# Designing a minibinder for a Cytophagales lipocalin-family protein

The target is a lipocalin/cytosolic fatty-acid binding domain-containing protein from Cytophagales, possibly one domain of it: MIYLTKEEKAKFEVVSHVDLNKYLGKWYEIAHLPFKFEDGCSNITATYTLNNNGSISVLNERMKDGKTKQATGKAKVVDKNSGAKLKVTFFWPFYGDYWIIKLDENYSYSVVGTPNRKFLWILSRTKQIDSELNSELIEFAKSKGFNVDNLIKTSHN

The starting design is a 65-residue minibinder: QSLLDKYSPEELRSQLMISAGFASEMFGPPGENPADVLIRWIRRNGHFTDEEKEAYIAILREAFR

Predicted complex (target, then binder):
Amino acid sequence: MIYLTKEEKAKFEVVSHVDLNKYLGKWYEIAHLPFKFEDGCSNITATYTLNNNGSISVLNERMKDGKTKQATGKAKVVDKNSGAKLKVTFFWPFYGDYWIIKLDENYSYSVVGTPNRKFLWILSRTKQIDSELNSELIEFAKSKGFNVDNLIKTSHN
Amino acid sequence: QSLLDKYSPEELRSQLMISAGFASEMFGPPGENPADVLIRWIRRNGHFTDEEKEAYIAILREAFR
Repeated sequence: MIYLTKEEKAKFEVVSHVDLNKYLGKWYEIAHLPFKFEDGCSNITATYTLNNNGSISVLNERMKDGKTKQATGKAKVVDKNSGAKLKVTFFWPFYGDYWIIKLDENYSYSVVGTPNRKFLWILSRTKQIDSELNSELIEFAKSKGFNVDNLIKTSHN
Repeated sequence: QSLLDKYSPEELRSQLMISAGFASEMFGPPGENPADVLIRWIRRNGHFTDEEKEAYIAILREAFR
């Protein structure tokens, strides 16, 4: 008989399949766990585009102190079975894990986290999501071991 | 091409701030300032000039103070 460790029981999974072409384009950030880069920011977006060589370009945009600011990065899919685990870099060789753990069937919202539960993003194709969906996504993240009491809502205008 | 030449100061600041967060996730002990994690790597990097190192470190120190 094989016993699962406490860590194995708490292990979260990514979504089973991501169609990358449907995932591309602009996402509005609805909420995030604390990340210094995003402190005091509003209008946070991430835009993903596919390059001819198969890599993914990342454009992060945000507003802080009345100024629009940008960062550019690269991503790649590292899990060919699901397409739901990516690595993202903005200054080689440092990367962040980008694991898609919940995804709307119409690609209207996405929940992205890191496996150590340090970072989490709730993303939407729209600037706002209704309160019922918001509560559902927060409860989902909580059920996966994220400290949702620390979630920070991002405003969009 | 040097990152100092490729990016505006504000863009470079953004690249470094995100990367400090990633470096902290990859290597940092809990509670350490993410800037210090990335700064240690920058100081040891043989591909950066002294001018580049000074600029990146100054940006990180300001951004994470």

The target site includes loop residues P34, F35, F90 to Y95, K118 and F119, helical residues K36 and F37, and strand residues N60, R62, K69 to T72 and K74. The binder meets it mainly with helix 1.

All structures and outcomes here are computed predictions, plausible but untested by experiment. Each candidate adds mutations to the incumbent, the best binder so far, and is compared with it.

## 1. G21Y/L38F

Q: Would the binder be predicted to bind better or worse after G21Y/L38F?

A: Better. In helix 1, G21 hardly reaches the target, whereas Y21 lies against target F35, K36 and F37. In helix 2, F38 keeps the leucine's contacts with target F91 and F94. The binder shifts, adding nonpolar contacts while giving up the salt bridge from its E10 to target K69 and the hydrogen bond from its S14 to target R62. Fuller packing against aromatic rings probably explains the gain. Both mutations carry forward.

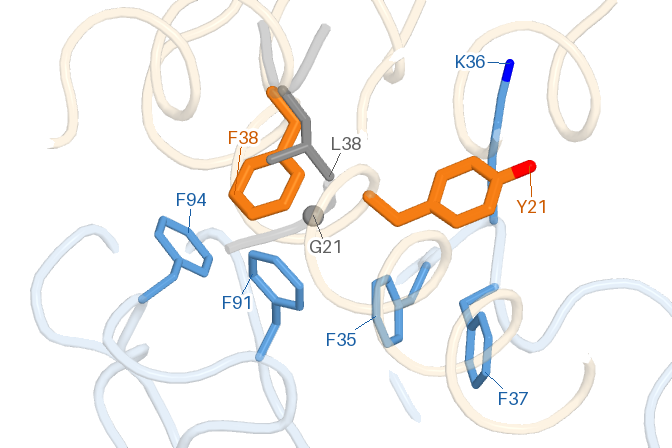
G21Y/L38F beside target F35, K36, F37, F91 and F94, with old side chains gray, new ones orange and target residues blue. Throughout, dashed lines are the polar contacts of just the one model drawn; some don't hold up in repeat predictions, and the text doesn't count them.

## 2. S14Q/F27Y

Q: Which better describes the modelled S14Q/F27Y variant: a stronger binder than the incumbent, or a weaker one?

A: A stronger binder. In helix 1, S14 only grazes the target, but the longer Q14 hydrogen-bonds to target R62 and rests on Q70 and A71. Binder Y27 stays on target F94 and also reaches M1. Either added contact could help, and both mutations are kept.

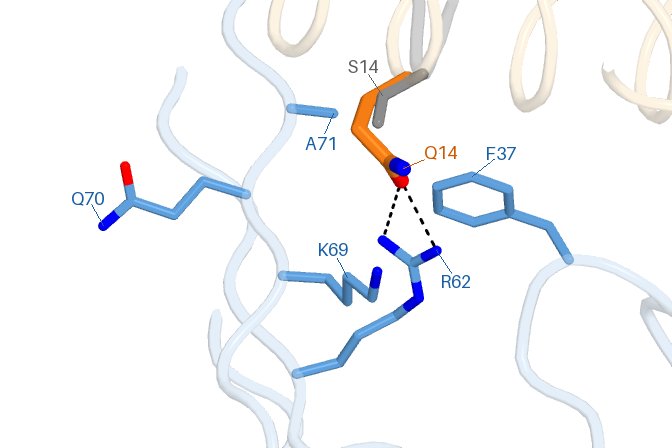
S14Q with target F37, R62, K69, Q70 and A71.

## 3. Q14H/M26A

Q: What is the expected binding outcome of Q14H/M26A?

A: Probably diminished binding. Binder H14 loses the hydrogen bond to target R62 and makes only glancing contacts. Farther along helix 1, the short A26 gives up the methionine's packing against target F94. Both losses may contribute, and the incumbent stays.

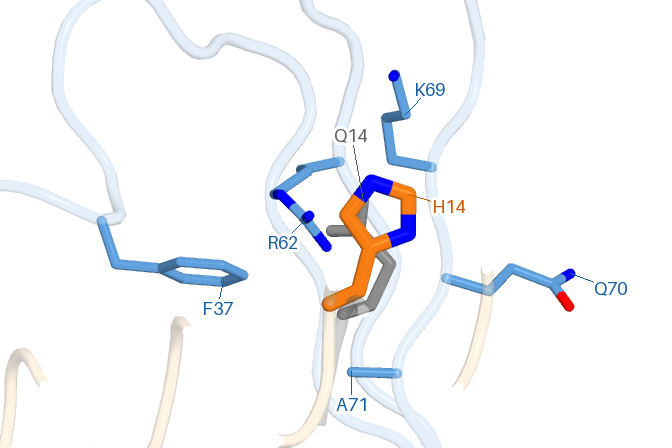
Q14H among target F37, R62, K69, Q70 and A71.

## 4. Y21R/E25W

Q: What verdict would you predict for Y21R/E25W binding the target?

A: Very unfavourable; predicted binding falls sharply, and no reliable pose emerges. Arginine replaces the ring that covers target F35, K36 and F37, potentially setting a positive charge beside that lysine. Bulky tryptophan replaces binder E25, which touches target F119 and has a backbone hydrogen bond with K118. Either could be responsible.

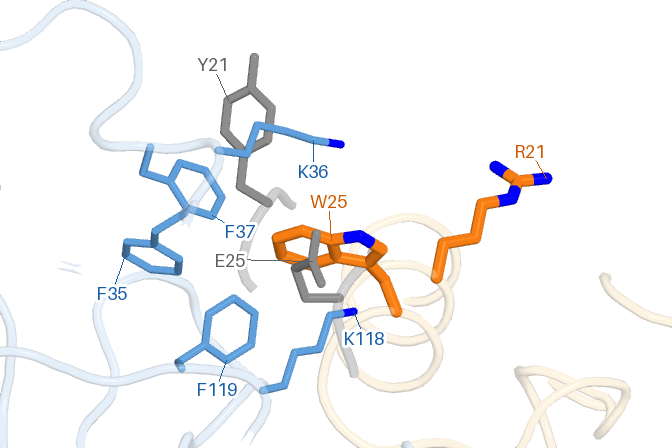
Y21R/E25W with target F35, K36, F37, K118 and F119.

## 5. M17L/N45E

Q: Should the binder bind better or worse after M17L/N45E, as modelled?

A: Neither; it should be similar. Binder L17 sits more fully on target F37 than methionine does. In a binder loop, E45 touches target P93 just as asparagine does, while nearby H47 loses its contact with that proline. These small changes may offset each other, and neither mutation is kept.

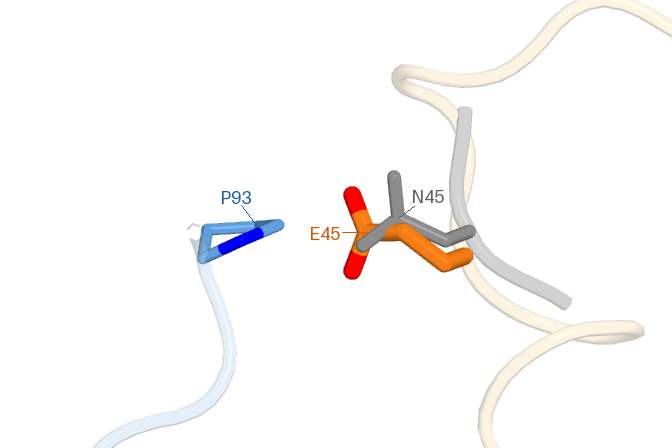
N45E next to target P93.

## 6. L3M/M26F

Q: Is L3M/M26F predicted to be a stronger binder than the incumbent, or a weaker one?

A: A much weaker one, with no dependable placement on the target. In the incumbent, loop residue L3 leans on target F91 and M26 on target F94. Both replacements remain hydrophobic, so the trouble may be shape, such as a rigid ring replacing a flexible chain.

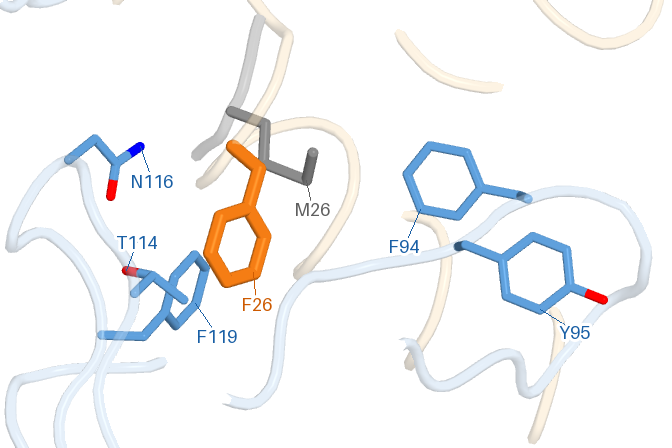
M26F, laid onto the earlier design's pose, with target F94, Y95, T114, N116 and F119.

## 7. E10N/Y27P

Q: What binding outcome is expected of E10N/Y27P?

A: Probably reduced binding. Binder E10 only brushes target K69, and N10 has no lasting contact. Binder P27 loses the tyrosine's packing against target M1 and F94, and proline can also distort a helix. That looks the likelier cause, though it is not tested alone.

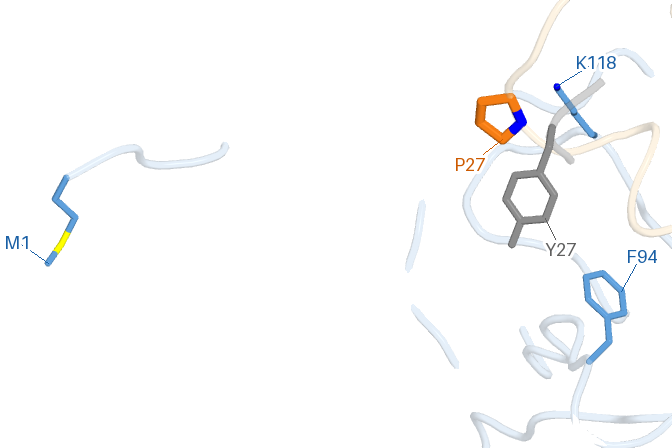
Y27P with target M1, F94 and K118.

## 8. F22A/H47Y

Q: What is your predicted verdict on F22A/H47Y for binding?

A: Favourable; modelled binding goes up. In helix 1, F22 touches target F35, F90, F94, F119 and W121, while A22 retains only F35. In the binder's loop, Y47 keeps the histidine's contacts with target W92 and P93. The contacts do not explain the gain. Perhaps alanine relieves crowding, or tyrosine fits the target's rings better. Both mutations join the incumbent.

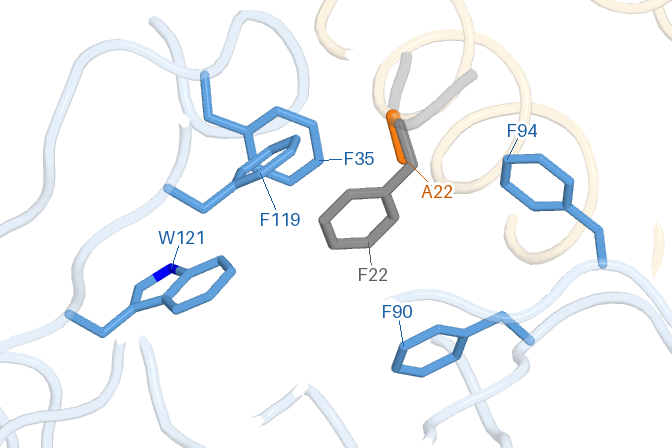
F22A among target F35, F90, F94, F119 and W121.

## 9. Q15L/M26D

Q: Would you expect better or worse binding after Q15L/M26D?

A: Worse, apparently, and in a different pose. In helix 1, Q15 hydrogen-bonds to target T72, including its backbone, and touches F90. Leucine's side chain cannot form those bonds and lies on target F37 and F94 instead. Binder M26, by now resting on target F119, becomes an aspartate that pairs with target K87 but sits near the like-charged D97. The new salt bridge seems not to repay the losses.

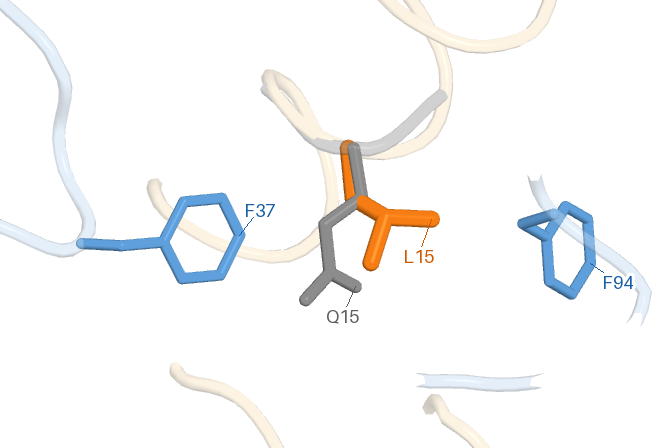
Q15L with target F37 and F94, the old binder laid onto the new pose.

## 10. S19D/Y21R

Q: Which better describes S19D/Y21R in prediction: a stronger binder or a weaker one?

A: A far weaker one, lacking a trustworthy pose. In helix 1, S19 lies against target F94, and Y21 against target F35, K36 and F37. Both mutations put charges on a largely nonpolar surface, where shedding their water is probably costly.

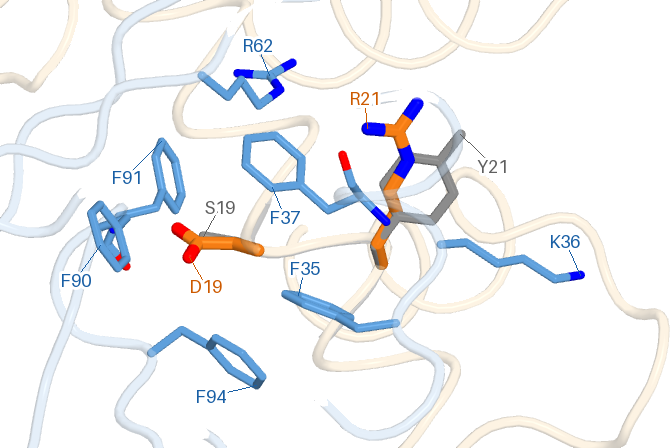
S19D/Y21R, laid onto the earlier design's pose, with target F35, K36, F37, R62, F90, F91 and F94.

## 11. E25Y/Y47V

Q: What is the expected outcome of E25Y/Y47V for binding?

A: Probably greatly diminished binding. Binder Y25 keeps target F119, adds packing on P34 and F35, and hydrogen-bonds to the backbone of P34 and K36. Binder V47 still touches target W92 and P93. Elsewhere, binder Q14 leaves target Q70 and A71, and binder Q15 trades a hydrogen bond with target T72 for one with the F90 backbone. These contacts hardly account for so large a drop, but they show that added contacts can accompany a poorer design.

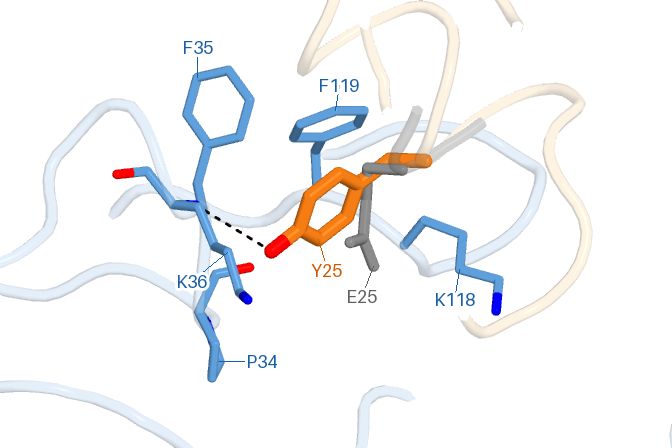
E25Y with target P34, F35, K36, K118 and F119.

## 12. K6I/I18E

Q: What verdict do you expect for K6I/I18E binding the target?

A: Strongly unfavourable; predicted binding drops steeply, and the pose becomes uncertain. K6I removes a binder loop charge near the like-charged target K74, which should be harmless. But I18, in helix 1, nestles among target F35, F37 and F90. A carboxylate among those rings is the more plausible culprit.

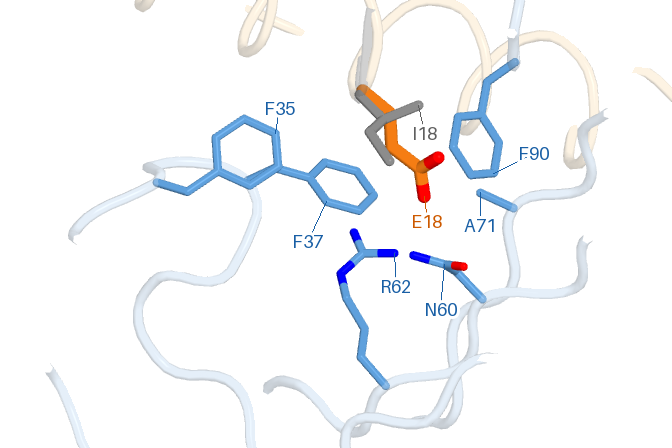
I18E, laid onto the earlier design's pose, with target F35, F37, N60, R62, A71 and F90.

## 13. Q14H/L16I

Q: Is binding predicted to be better or worse after Q14H/L16I?

A: Worse. This time binder H14 does hydrogen-bond to target R62, and it touches F37, K69 and A71. Binder I16 stays on target F91. However, binder Q15 again swaps a bond with target T72 for one with the F90 backbone, and binder I18 loses target F35. Reaching the arginine seems insufficient when neighbouring contacts are disturbed.

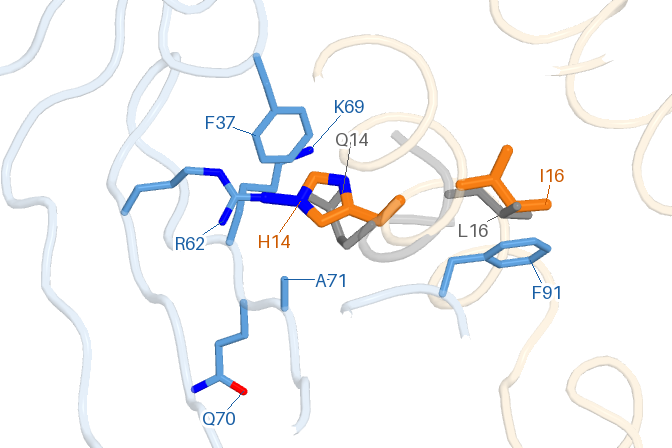
Q14H/L16I with target F37, R62, K69, Q70, A71 and F91.

## 14. E10D/A23E

Q: Does E10D/A23E model as a stronger binder than the incumbent, or a weaker one?

A: A much weaker one. Neither residue at binder position 10 holds a steady target contact. In helix 1, E23 touches target F94 as alanine does, but brings a charge to the ring. Binder Y27 loses that ring as binder A22 gains it. The larger, charged side chain at 23 is the likelier problem.

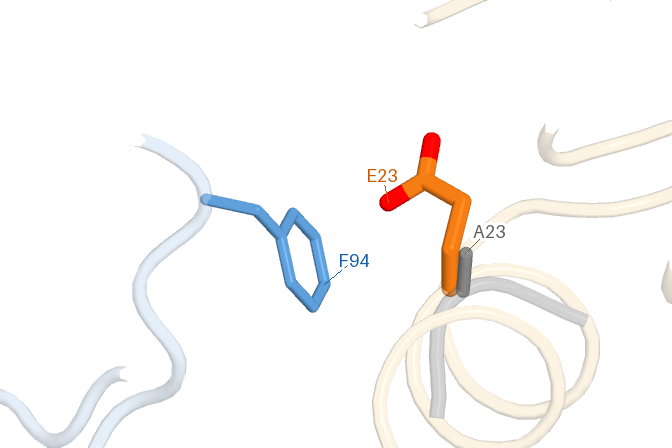
A23E against target F94.

## 15. Y21L/E25W

Q: What binding outcome would you expect from Y21L/E25W?

A: Probably far poorer binding, with no convincing pose. Leucine is hydrophobic but lacks the flat ring that binder Y21 lays across target F35, K36 and F37. Tryptophan again adds bulk where binder E25 meets target F119. Their effects cannot be separated.

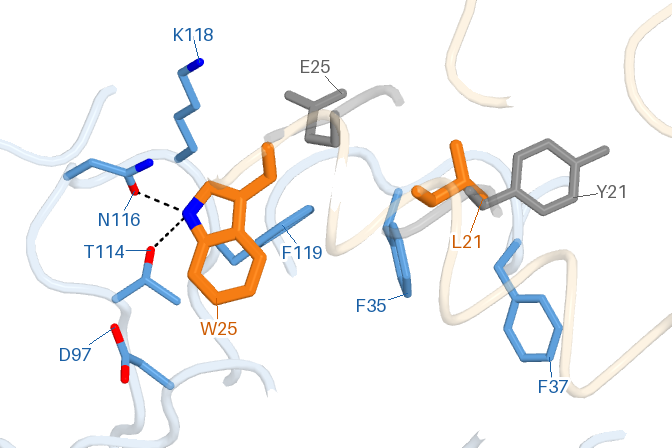
Y21L/E25W with target F35, F37, D97, T114, N116, K118 and F119.

## 16. Q14D/W41F

Q: What verdict would you give Q14D/W41F for predicted binding?

A: Very unfavourable; it goes down markedly. Binder D14 forms a salt bridge with target R62 and touches F37, but gives up Q70 and A71. In helix 2, W41 spans target F91, P93 and F94, whereas the smaller F41 reaches only F94. The lost packing probably outweighs the charge pair.

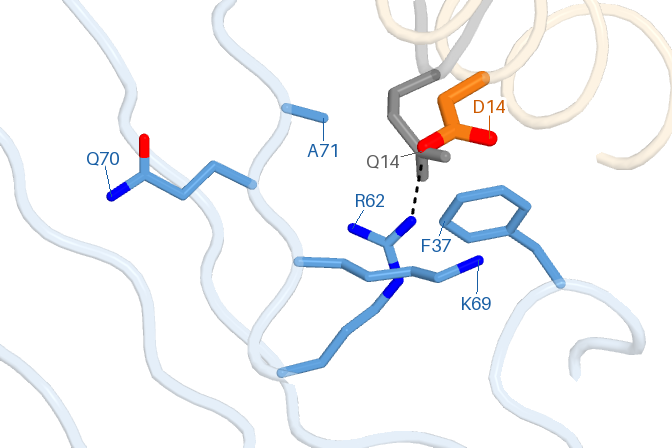
Q14D with target F37, R62, K69, Q70 and A71.

## 17. L16F/Y21L

Q: Would the modelled binder do better or worse after L16F/Y21L?

A: Far worse, and it finds no reliable pose. Phenylalanine may crowd the spot where binder L16 meets target F91, while leucine removes the ring facing target F35, K36 and F37. Every candidate replacing Y21 loses its pose, which suggests that the tyrosine matters, although each carries a second mutation.

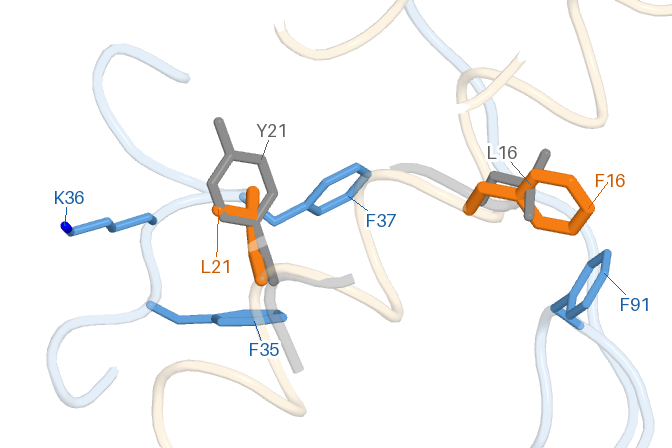
L16F/Y21L, laid onto the earlier design's pose, with target F35, K36, F37 and F91.

## The final design

The best design is candidate 8, which carries S14Q/G21Y/F22A/F27Y/L38F/H47Y: QSLLDKYSPEELRQQLMISAYAASEMYGPPGENPADVFIRWIRRNGYFTDEEKEAYIAILREAFR

It is predicted to bind far better than the starting design, with a confidently modelled interface.

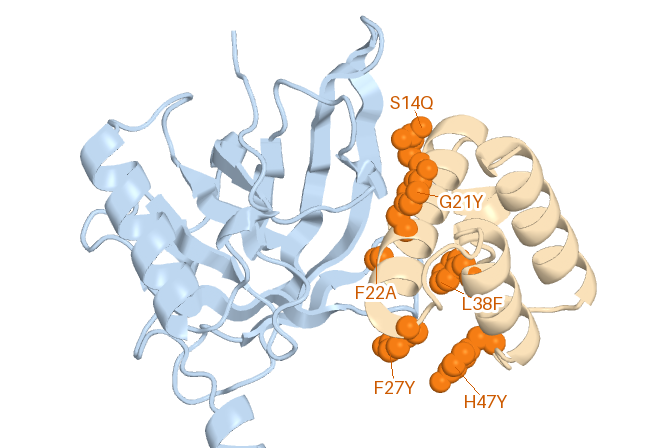
The final complex, with the target pale blue, the binder pale orange and side chains that differ from the start as orange spheres.

## What this target wants

The predictions favor well-fitted nonpolar packing on the target's aromatic residues, though paired mutations leave individual preferences inferred. Against target F35 and F37, they favor a hydrophobic I18 and an aromatic Y21 on the binder. Around target F91 to F94, they favor the binder's leucines at 3 and 16 and its rings at Y27, F38, W41 and Y47. Small side chains suit binder positions 19, 22 and 23, and flexible methionine suits 26.

At the polar edge, the predictions favor neutral glutamines at binder positions 14 and 15, hydrogen-bonding to target R62 and T72.

They argue against charges at binder positions 18, 19, 21 and 23, large rings at 25 or 26, proline at 27, and smaller replacements for Y21, W41 or Y47. They also discourage trading established contacts for a new salt bridge.